User: The target is a bacterial bifunctional 4-hydroxy-2-oxoglutarate aldolase/2-dehydro-3-deoxy-phosphogluconate aldolase.

Target sequence: MSKADILHRLRAQKVIALIRADNADNLVGCARALQAGGLGAIELTMTTPGAIEMCAKVSKELPDVLLGLGTVLDAETCKRGLAAGAKFIVTPAVRPEVIKVCNEAGVPILSGALTPTEAWTAHECGADVIKIFPAEFFGPAYIKSLKAPFPKLEFLPTGGVTPETVGDFLKAGAFATAAGSALVAPAALKSGDWAAITARAKQFVEAAAKV

Starting nanobody: QVQLQESGGGLVMTGGSLRLSCAVSGRTLSTFDGAWFRQAPGKEREFVSGMLASDGFTYSADSVKDRFTISRDKTKNTVYLQMNSLKPEDTAVYYCAAYLSDPDTDFSDEDEADYWGQGTQVTVSS

Computed backbone of the complex, before any changes:
């Protein structure tokens, strides 16, 4: 799958599920539940215990799920994540060494930033998408404001993304959105309540389709 | 100052119902994720039910999900827990908790709660 194909699929998904699990046992079930609800793009955070091993497991068991690795801070972790089958990489801040590894591997890199200078720096380093975090304090208007001087940059707002807000972020010109606990409630994940996760994913898909 | 005040506890027979109230003062309810926890004698405090500020999405613990319903009234700035089909195992002190909303808030994690009420006793008799 080419870098362009992955980026196209991420944009078409409109909602990327941001997952921080307490343990590995339920992550495959969560991915299946999200996929059953229409969401096939997942960012697994490195704050998850055993995240690299989990990435390898999900990549084998659910090859149709577009699984990326987030909270990647250094080149070594990035290389391990790519070797484990990660389809895209997300950083919480501008990390030139991580961006370089992704560019050389031909894998999408979604670089964290907040300010115009940080967004431009990430772009100059070779980032494909600029993850805006935390987006909820500024709202969709901030994405629109950043697009004005930077119309060619692609933004991924993270924070404050719900069925009530996802449409506004997309209308403001976002590449896609990322949703965390508002999409996958930690209590549902811990208890293995897959039906609840599937139902919530459907709500996000329906809300995003109305754009 | 944000303050939470629970009310509505008491003694009820098995199979009965109670509605707990949590009055919020100092800030509007729409700025908080809300949750109910309970602590039975000799046990650790456990999650009962929670609600997102953003769209009112609710999630409840498996042990109560078909019997208890969290809700809110924004005009009264109050969170409710409707408890039906009560069992002796539901006997506990019930606590209201509030969380400043953010994308990573886990309203089932008591350590993330920003504000707590004093608790109200619920006793279910055989």
């Amino acid at each position: 799958m080419s870098k362009a194909d992955i980026l196209h699929r991420l944009r078409a998904q409109k909602v990327i599920a941001l997952i921080r699990a307490d343990n590995a046992d339920n992550l495959v079930g969560c991915a299946r539940a999200l996929q059953a609800g229409g969401l096939g793009a997942i960012e697994l955070t490195m704050t998850t215990p055993g995240a690299i091993e989990m990435c390898a497991k999900v990549s084998k068991e659910l090859p149709d799920v577009l699984l990326g690795l987030g909270t990647v801070l250094d080149a070594e972790t990035c290389k391990r994540g790519l070797a484990a089958g990660a389809k895209f990489i997300v950083t919480p801040a501008v990390r030139p060494e991580v961006i370089k590894v992704c560019n050389e591997a031909g894998v999408p890199i979604l670089s964290g930033a907040l300010t115009p200078t940080e967004a431009w720096t990430a772009h100059e380093c070779g980032a494909d998408v600029i993850k805006i975090f935390p987006a909820e304090f500024f709202g969709p208007a901030y994405i629109k404001s950043l697009k004005a001087p930077f119309p060619k940059l692609e933004f991924l707002p993270t924070g404050g993304v719900t069925p009530e807000t996802v449409g506004d972020f997309l209308k403001a010109g976002a590449f896609a959105t990322a949703a965390g606990s508002a999409l996958v409630a930690p209590a549902a994940l811990k208890s293995g309540d897959w039906a609840a996760i599937t139902a919530r994913a459907k709500q996000f898909v329906e809300a995003a389709a109305k754009v | 100052q944000v303050q939470l005040q629970e009310s509505g506890g008491g003694l009820v027979m098995t199979g009965g119902s109670l509605r707990l109230s949590c009055a919020v003062s100092g800030r509007t309810l729409s700025t908080f994720d809300g949750a109910w926890f309970r602590q039975a004698p000799g046990k650790e405090r456990e999650f009962v039910s929670g609600m997102l500020a953003s769209d009112g999405f609710t999630y409840s613990a498996d042990s109560v999900k078909d019997r208890f319903t969290i809700s809110r009234d924004k005009t009264k700035n109050t969170v409710y827990l409707q408890m039906n089909s009560l069992k002796p195992e539901d006997t506990a002190v019930y606590y209201c908790a509030a969380y400043l909303s953010d994308p990573d808030t886990d309203f089932s994690d008591e350590d993330e709660a920003d504000y707590w009420g004093q608790g109200t006793q619920v006793t279910v008799s055989s």

All structures and binding effects here are computed rather than measured.

Numbering each chain sequentially, does the nanobody substitution Asp55→Glu improve binding?

Reply: No, predicted binding declines. In CDR2, Asp55 rests against target Glu164 and forms a salt bridge with target Arg200. Glutamate keeps the bridge and reaches target Thr162, but brings its negative charge near Glu164, which probably repels it. The binder's Thr105 also loses a backbone hydrogen bond to target Ser181.

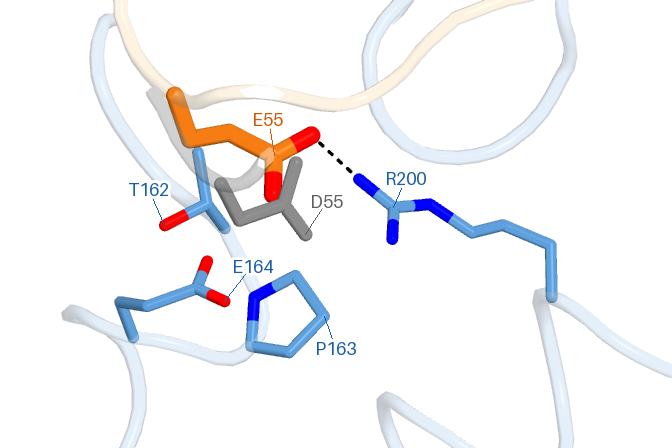
Asp55→Glu, with the old side chain gray, the new one orange, and target Thr162, Glu164 and Arg200 blue. Throughout, dashed lines are the polar contacts of just the one model drawn; a bond that most other predictions lack is treated as absent in the text.

User: Would Ser108→Glu outcompete the starting design?

Reply: No, it is predicted to lose badly. Ser108 in CDR3 sits against Ala187 on a target helix, where glutamate may be too large. This candidate has no reliable docking, so its contacts are unknown.

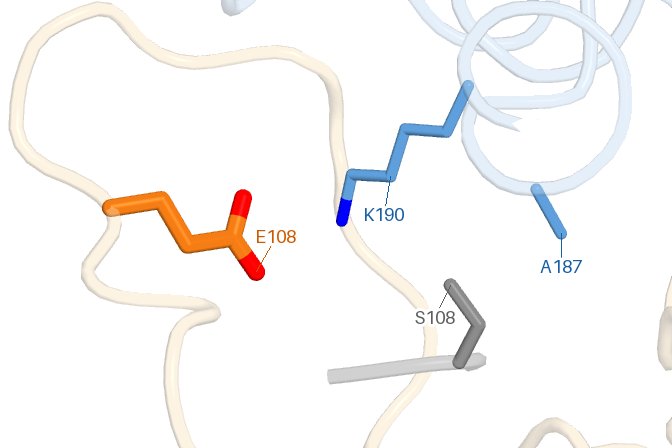
Ser108→Glu, overlaid on the earlier pose beside target Ala187 and Lys190.

User: Should Ser108→Ile go into affinity maturation?

Reply: No, it seems to undermine modelled binding severely, leaving no dependable pose. With both a charged and a hydrophobic replacement faring poorly, space beside target Ala187 may be tight.

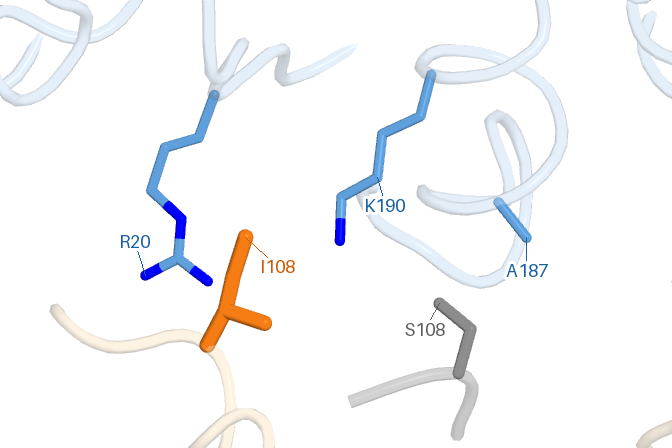
Ser108→Ile, overlaid on the earlier pose near target Arg20, Ala187 and Lys190.

User: Does Phe57→Asp with Asp106→Trp help or hurt?

Reply: The pair hurts predicted binding greatly. Phe57 in CDR2 lies against target Arg200, while Asp106 in CDR3 touches the target's Pro186 and pairs with its Lys190. Removing both the ring and that acid leaves the placement uncertain, and neither substitution can be blamed alone.

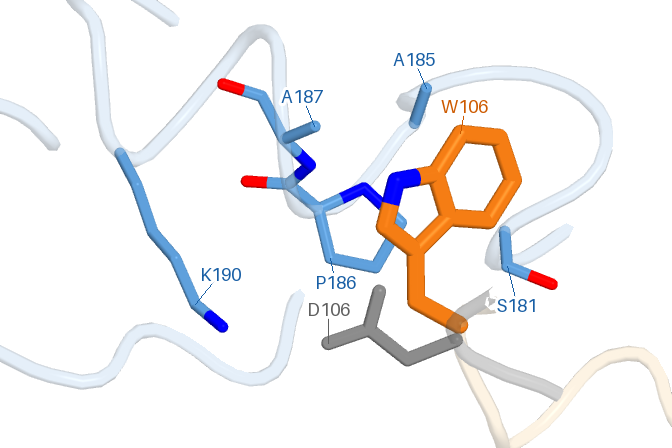
Asp106→Trp, superimposed on the earlier pose by target Pro186 and Lys190.

User: What's Glu112→Asp likely to do to binding?

Reply: Diminish it, according to the prediction. Neither acid at this CDR3 position holds a steady target contact. Binder Phe47 and Tyr59 gain contacts with target Ala187 and Ala185, respectively, so the contacts don't explain the decline.

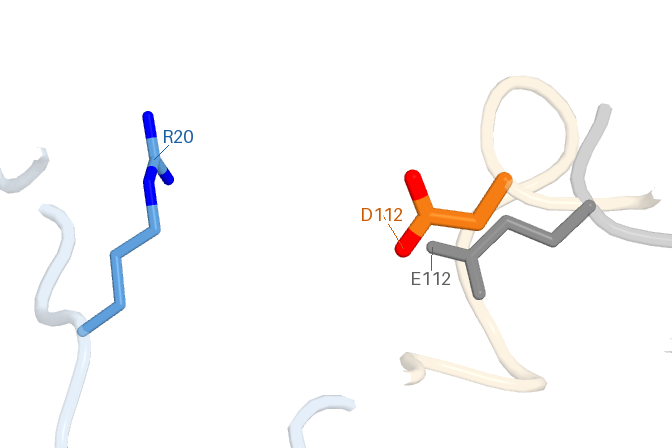
Glu112→Asp, shown with target Arg20.

User: Does Thr105→Tyr improve on the best design so far?

Reply: No, computed binding declines. Thr105 in CDR3 makes a backbone hydrogen bond to target Ser181. A bulky ring might disturb that stretch of loop, though the new complex is too uncertain to tell.

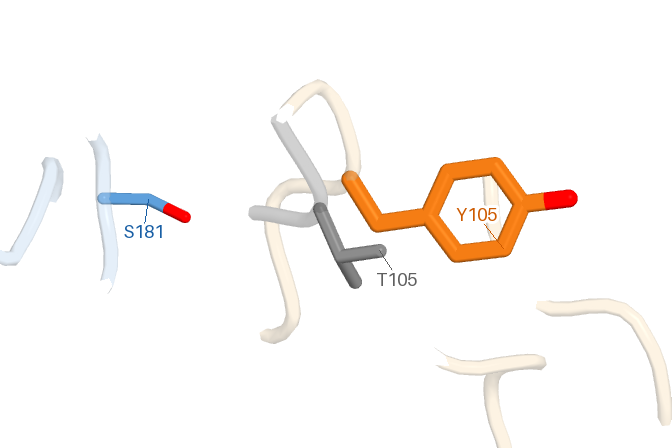
Thr105→Tyr, laid over the earlier pose beside target Ser181.

User: Would Tyr59→Arg outcompete the best design so far?

Reply: No, it is expected to lose by a wide margin. Tyr59 in CDR2 nestles against target Ala187, Ala188, Asp193 and Ala196, and hydrogen-bonds to target Ser191 and Asp193. Arginine could in principle pair with that aspartate, but no convincing pose emerges, suggesting that the ring's fit matters more.

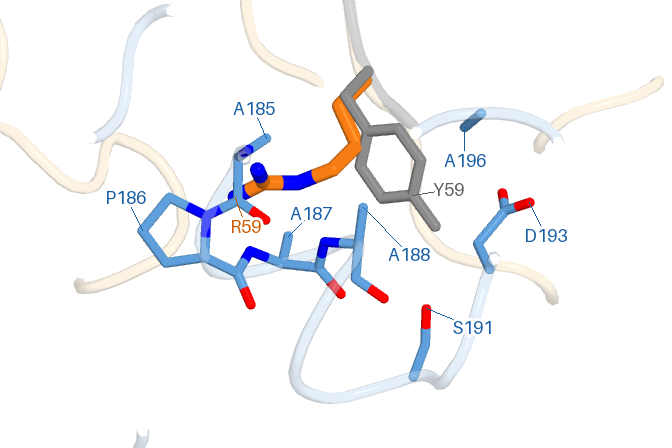
Tyr59→Arg, overlaid on the earlier pose among target Ala187, Ser191, Asp193 and Ala196.

User: Is Asp106→Tyr worth carrying forward?

Reply: No, predicted binding drops sharply, and the docking becomes unreliable. Tyrosine adds bulk beside target Pro186 and, perhaps more importantly, lacks the charge that pairs with target Lys190.

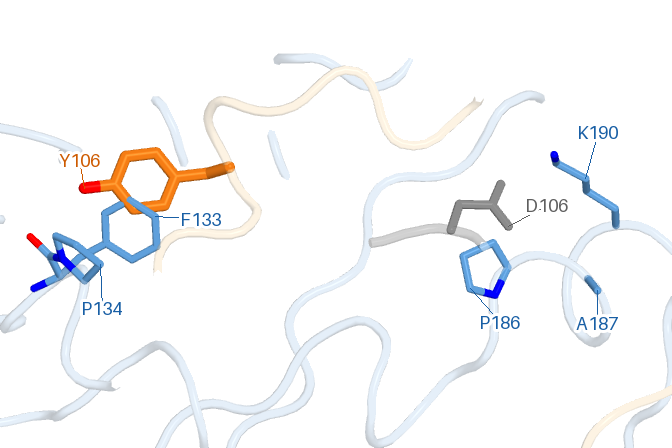
Asp106→Tyr, superimposed on the earlier pose near target Pro186 and Lys190.

User: Say whether Tyr59→Met hurts or helps.

Reply: It hurts badly in the prediction, with no settled pose. Methionine is hydrophobic enough for the target's alanines, but lacks tyrosine's flat ring and hydrogen-bonding hydroxyl, so hydrophobicity alone appears insufficient.

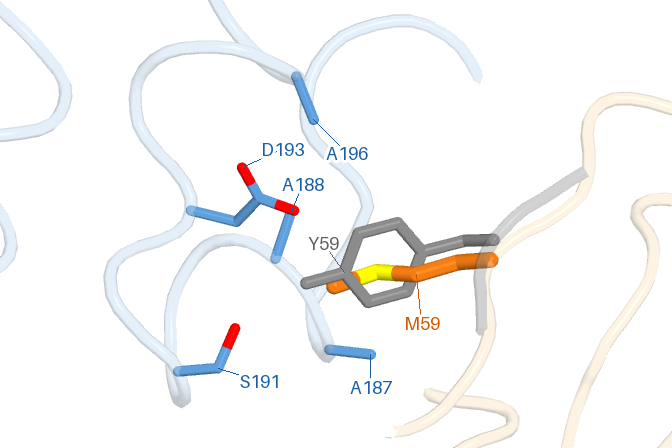
Tyr59→Met among target Ala187, Ala188, Ser191, Asp193 and Ala196.

User: What's the likely effect of Glu112→Val?

Reply: Weaker predicted binding. Glu112 has no steady partner on the target, and the valine candidate cannot be placed reliably, so contacts offer no explanation. Since aspartate also falls short, charge alone seems not to be enough.

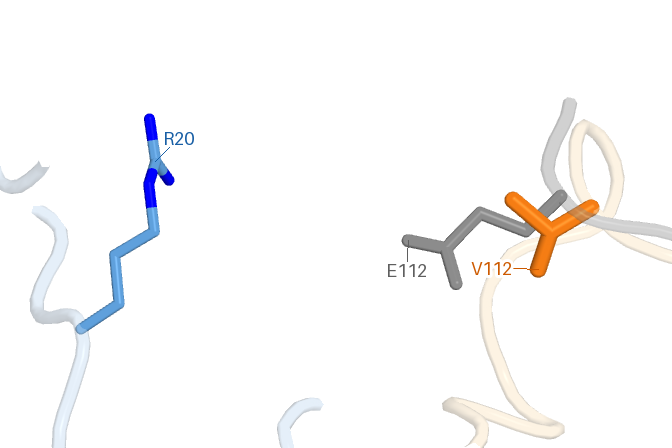
Glu112→Val, shown with target Arg20.

User: Does Asp55→Asn with Phe57→Leu improve binding?

Reply: No, modelled binding declines steeply, and no clear arrangement emerges. Both original residues engage target Arg200, one through charge and one through packing. Losing either the acid or the ring could be responsible.

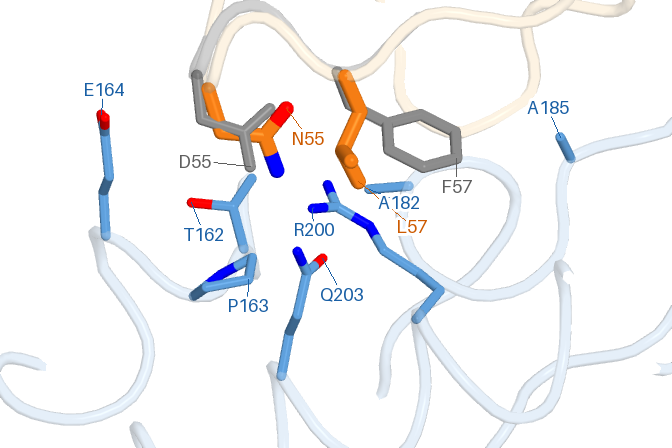
Asp55→Asn and Phe57→Leu, overlaid on the earlier pose near target Glu164, Ala185 and Arg200.

User: Would Phe57→Trp outcompete the starting design?

Reply: Yes, the prediction suggests it would, making it the best design so far. Tryptophan keeps the contact with target Arg200 and also reaches target Ala185. The broader ring plausibly outweighs two losses: binder Pro103's contact with target Gly159, and binder Thr105's hydrogen bond to target Ser181.

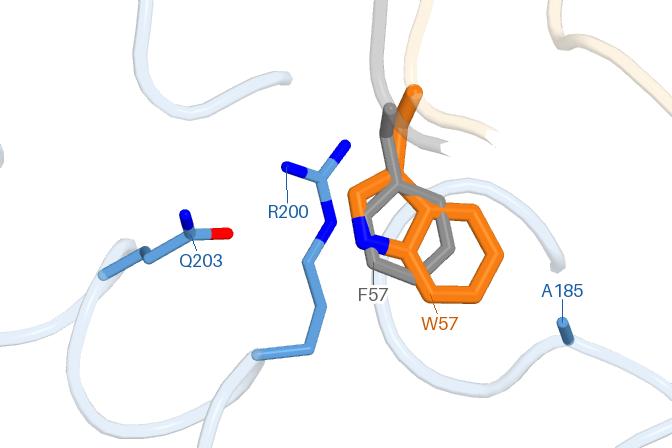
Phe57→Trp beside target Ala185, Arg200 and Gln203.

User: Should Asp102→Gly and Glu110→Pro join Trp57?

Reply: Yes, together they boost predicted binding, and both are carried forward. In CDR3, Asp102 only grazes target Ser181, whereas glycine makes a backbone hydrogen bond to it, perhaps through added flexibility. Binder position 110 has no steady contact before or after, though proline might stiffen the loop. Their contributions cannot be separated.

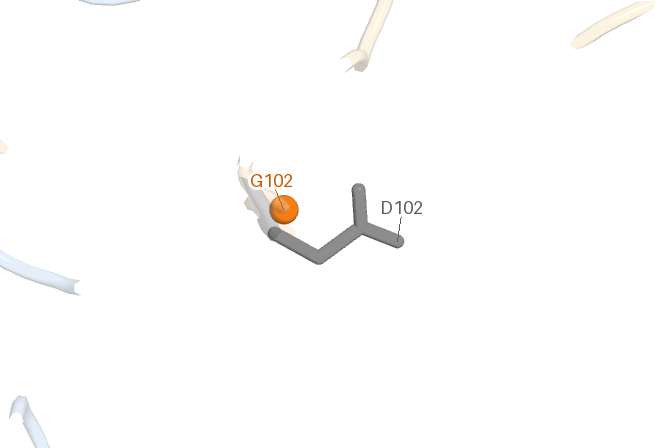
Asp102→Gly, with no target residue near enough to draw.

User: Does adding Leu52→Phe and Ser108→Asp help or hurt?

Reply: It hurts computed binding greatly and leaves the pose unresolved. Leu52 in CDR2 touches target Ala182, and Ser108 touches target Ala187. Crowding at either alanine is plausible, but the phenylalanine is never tested alone.

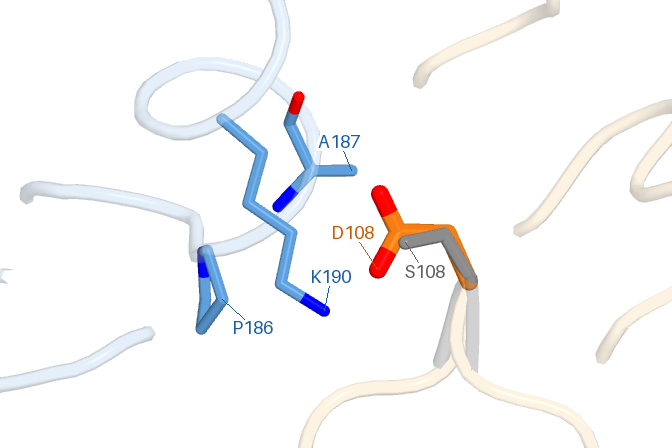
Ser108→Asp, laid over the earlier pose by target Pro186, Ala187 and Lys190.

User: What's Asp106→Val likely to do?

Reply: Diminish predicted binding markedly, with no trustworthy docking. Valine is compact yet fares poorly like the aromatic replacements, which points to the lost salt bridge with target Lys190 more than to bulk.

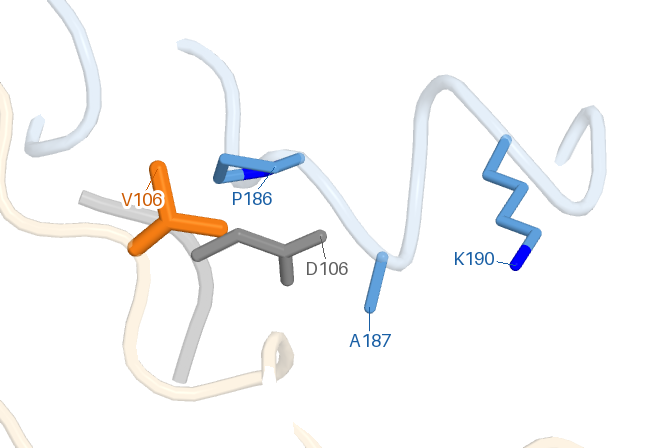
Asp106→Val beside target Pro186, Ala187 and Lys190.

User: Does Asp55→Val improve on the best design so far?

Reply: No, predicted binding falls a long way, and the binder's placement is unclear. Valine cannot form the salt bridge with target Arg200. Together with the glutamate result, this suggests that both charge and length matter here.

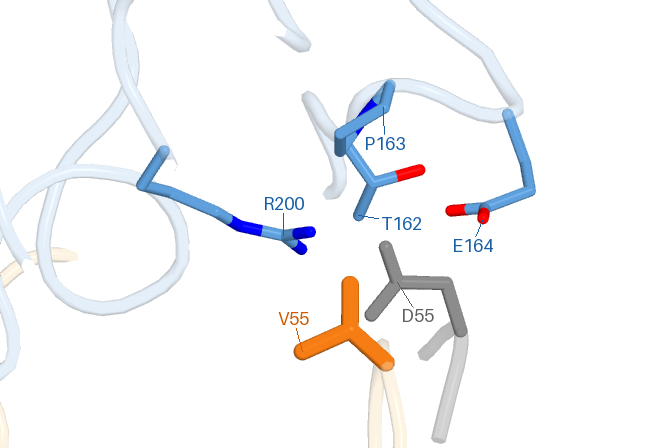
Asp55→Val near target Thr162, Glu164 and Arg200.

User: Would Trp57→Glu outcompete the best design so far?

Reply: No, it is expected to lose heavily, and it finds no credible pose. Although an acid might attract target Arg200, the surface formed by that arginine and target Ala185 appears to prefer a broad ring.

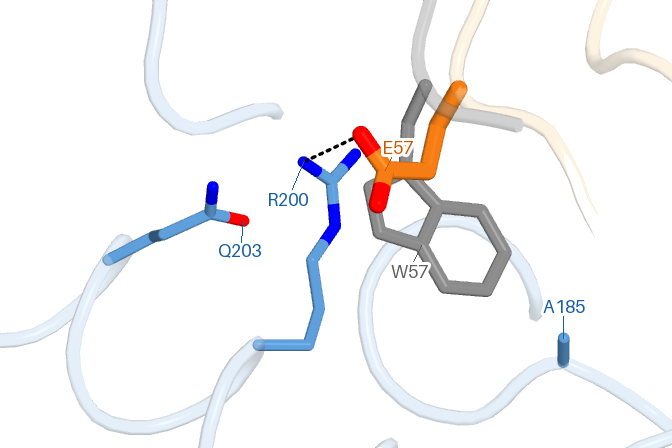
Trp57→Glu beside target Ala185, Arg200 and Gln203.

User: Should Asp104→Leu go into affinity maturation?

Reply: Yes, it boosts modelled binding and is kept. Asp104 in CDR3 merely brushes target Ser181 and Pro186, while leucine settles against the target's strand residue Leu18 and loop residue Arg20. Nonpolar packing probably suits this spot better than a little-used charge. Binder Thr105 also regains its backbone hydrogen bond to target Ser181.

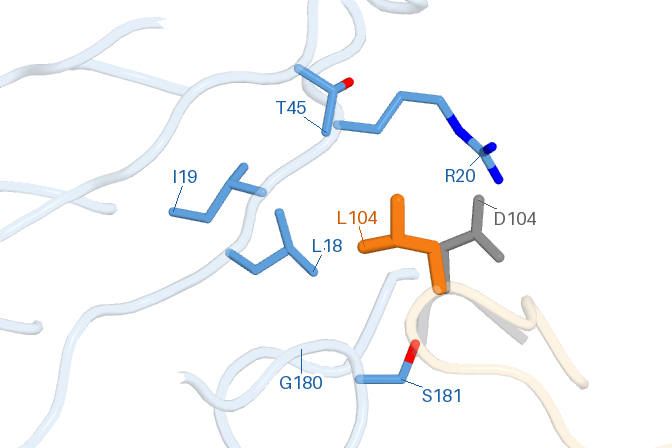
Asp104→Leu among target Leu18, Arg20, Thr45 and Ser181.

User: Which design is best overall?

Reply: The one combining Phe57→Trp, Asp102→Gly, Asp104→Leu and Glu110→Pro. Its interface is confidently modelled, and its predicted binding is far better than the starting design's.

Final sequence: QVQLQESGGGLVMTGGSLRLSCAVSGRTLSTFDGAWFRQAPGKEREFVSGMLASDGWTYSADSVKDRFTISRDKTKNTVYLQMNSLKPEDTAVYYCAAYLSGPLTDFSDPDEADYWGQGTQVTVSS

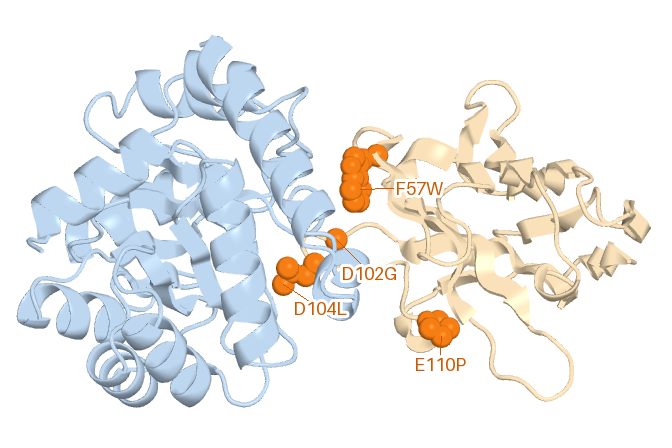
The final complex, with the target pale blue, the binder pale orange and the substituted side chains as orange spheres.

User: What does this target want from a binder?

Reply: In the binder's CDR2, the predictions favor a short acid at 55 and a broad aromatic at 57, both engaging target Arg200. They also favor tyrosine at 59, which packs against the target's alanines and hydrogen-bonds to its Ser191 and Asp193. Binder Leu52 covers target Ala182.

In CDR3, they favor leucine at 104 against target Leu18 and Arg20, aspartate at 106 for target Lys190, and a small serine at 108, which also hydrogen-bonds to that lysine in the final model. Binder Pro103 touches target Phe133 and, like Thr105, makes backbone hydrogen bonding with target Ser181. The binder's Gly102 and Pro110 are supported only as a pair. Its Glu112 looks worth keeping and forms a salt bridge with target Arg20 in the final complex.

The predictions argue against removing the binder's acids at 55 or 106, lengthening the one at 55, giving up the rings at 57 or 59, or adding bulk at 105 or 108.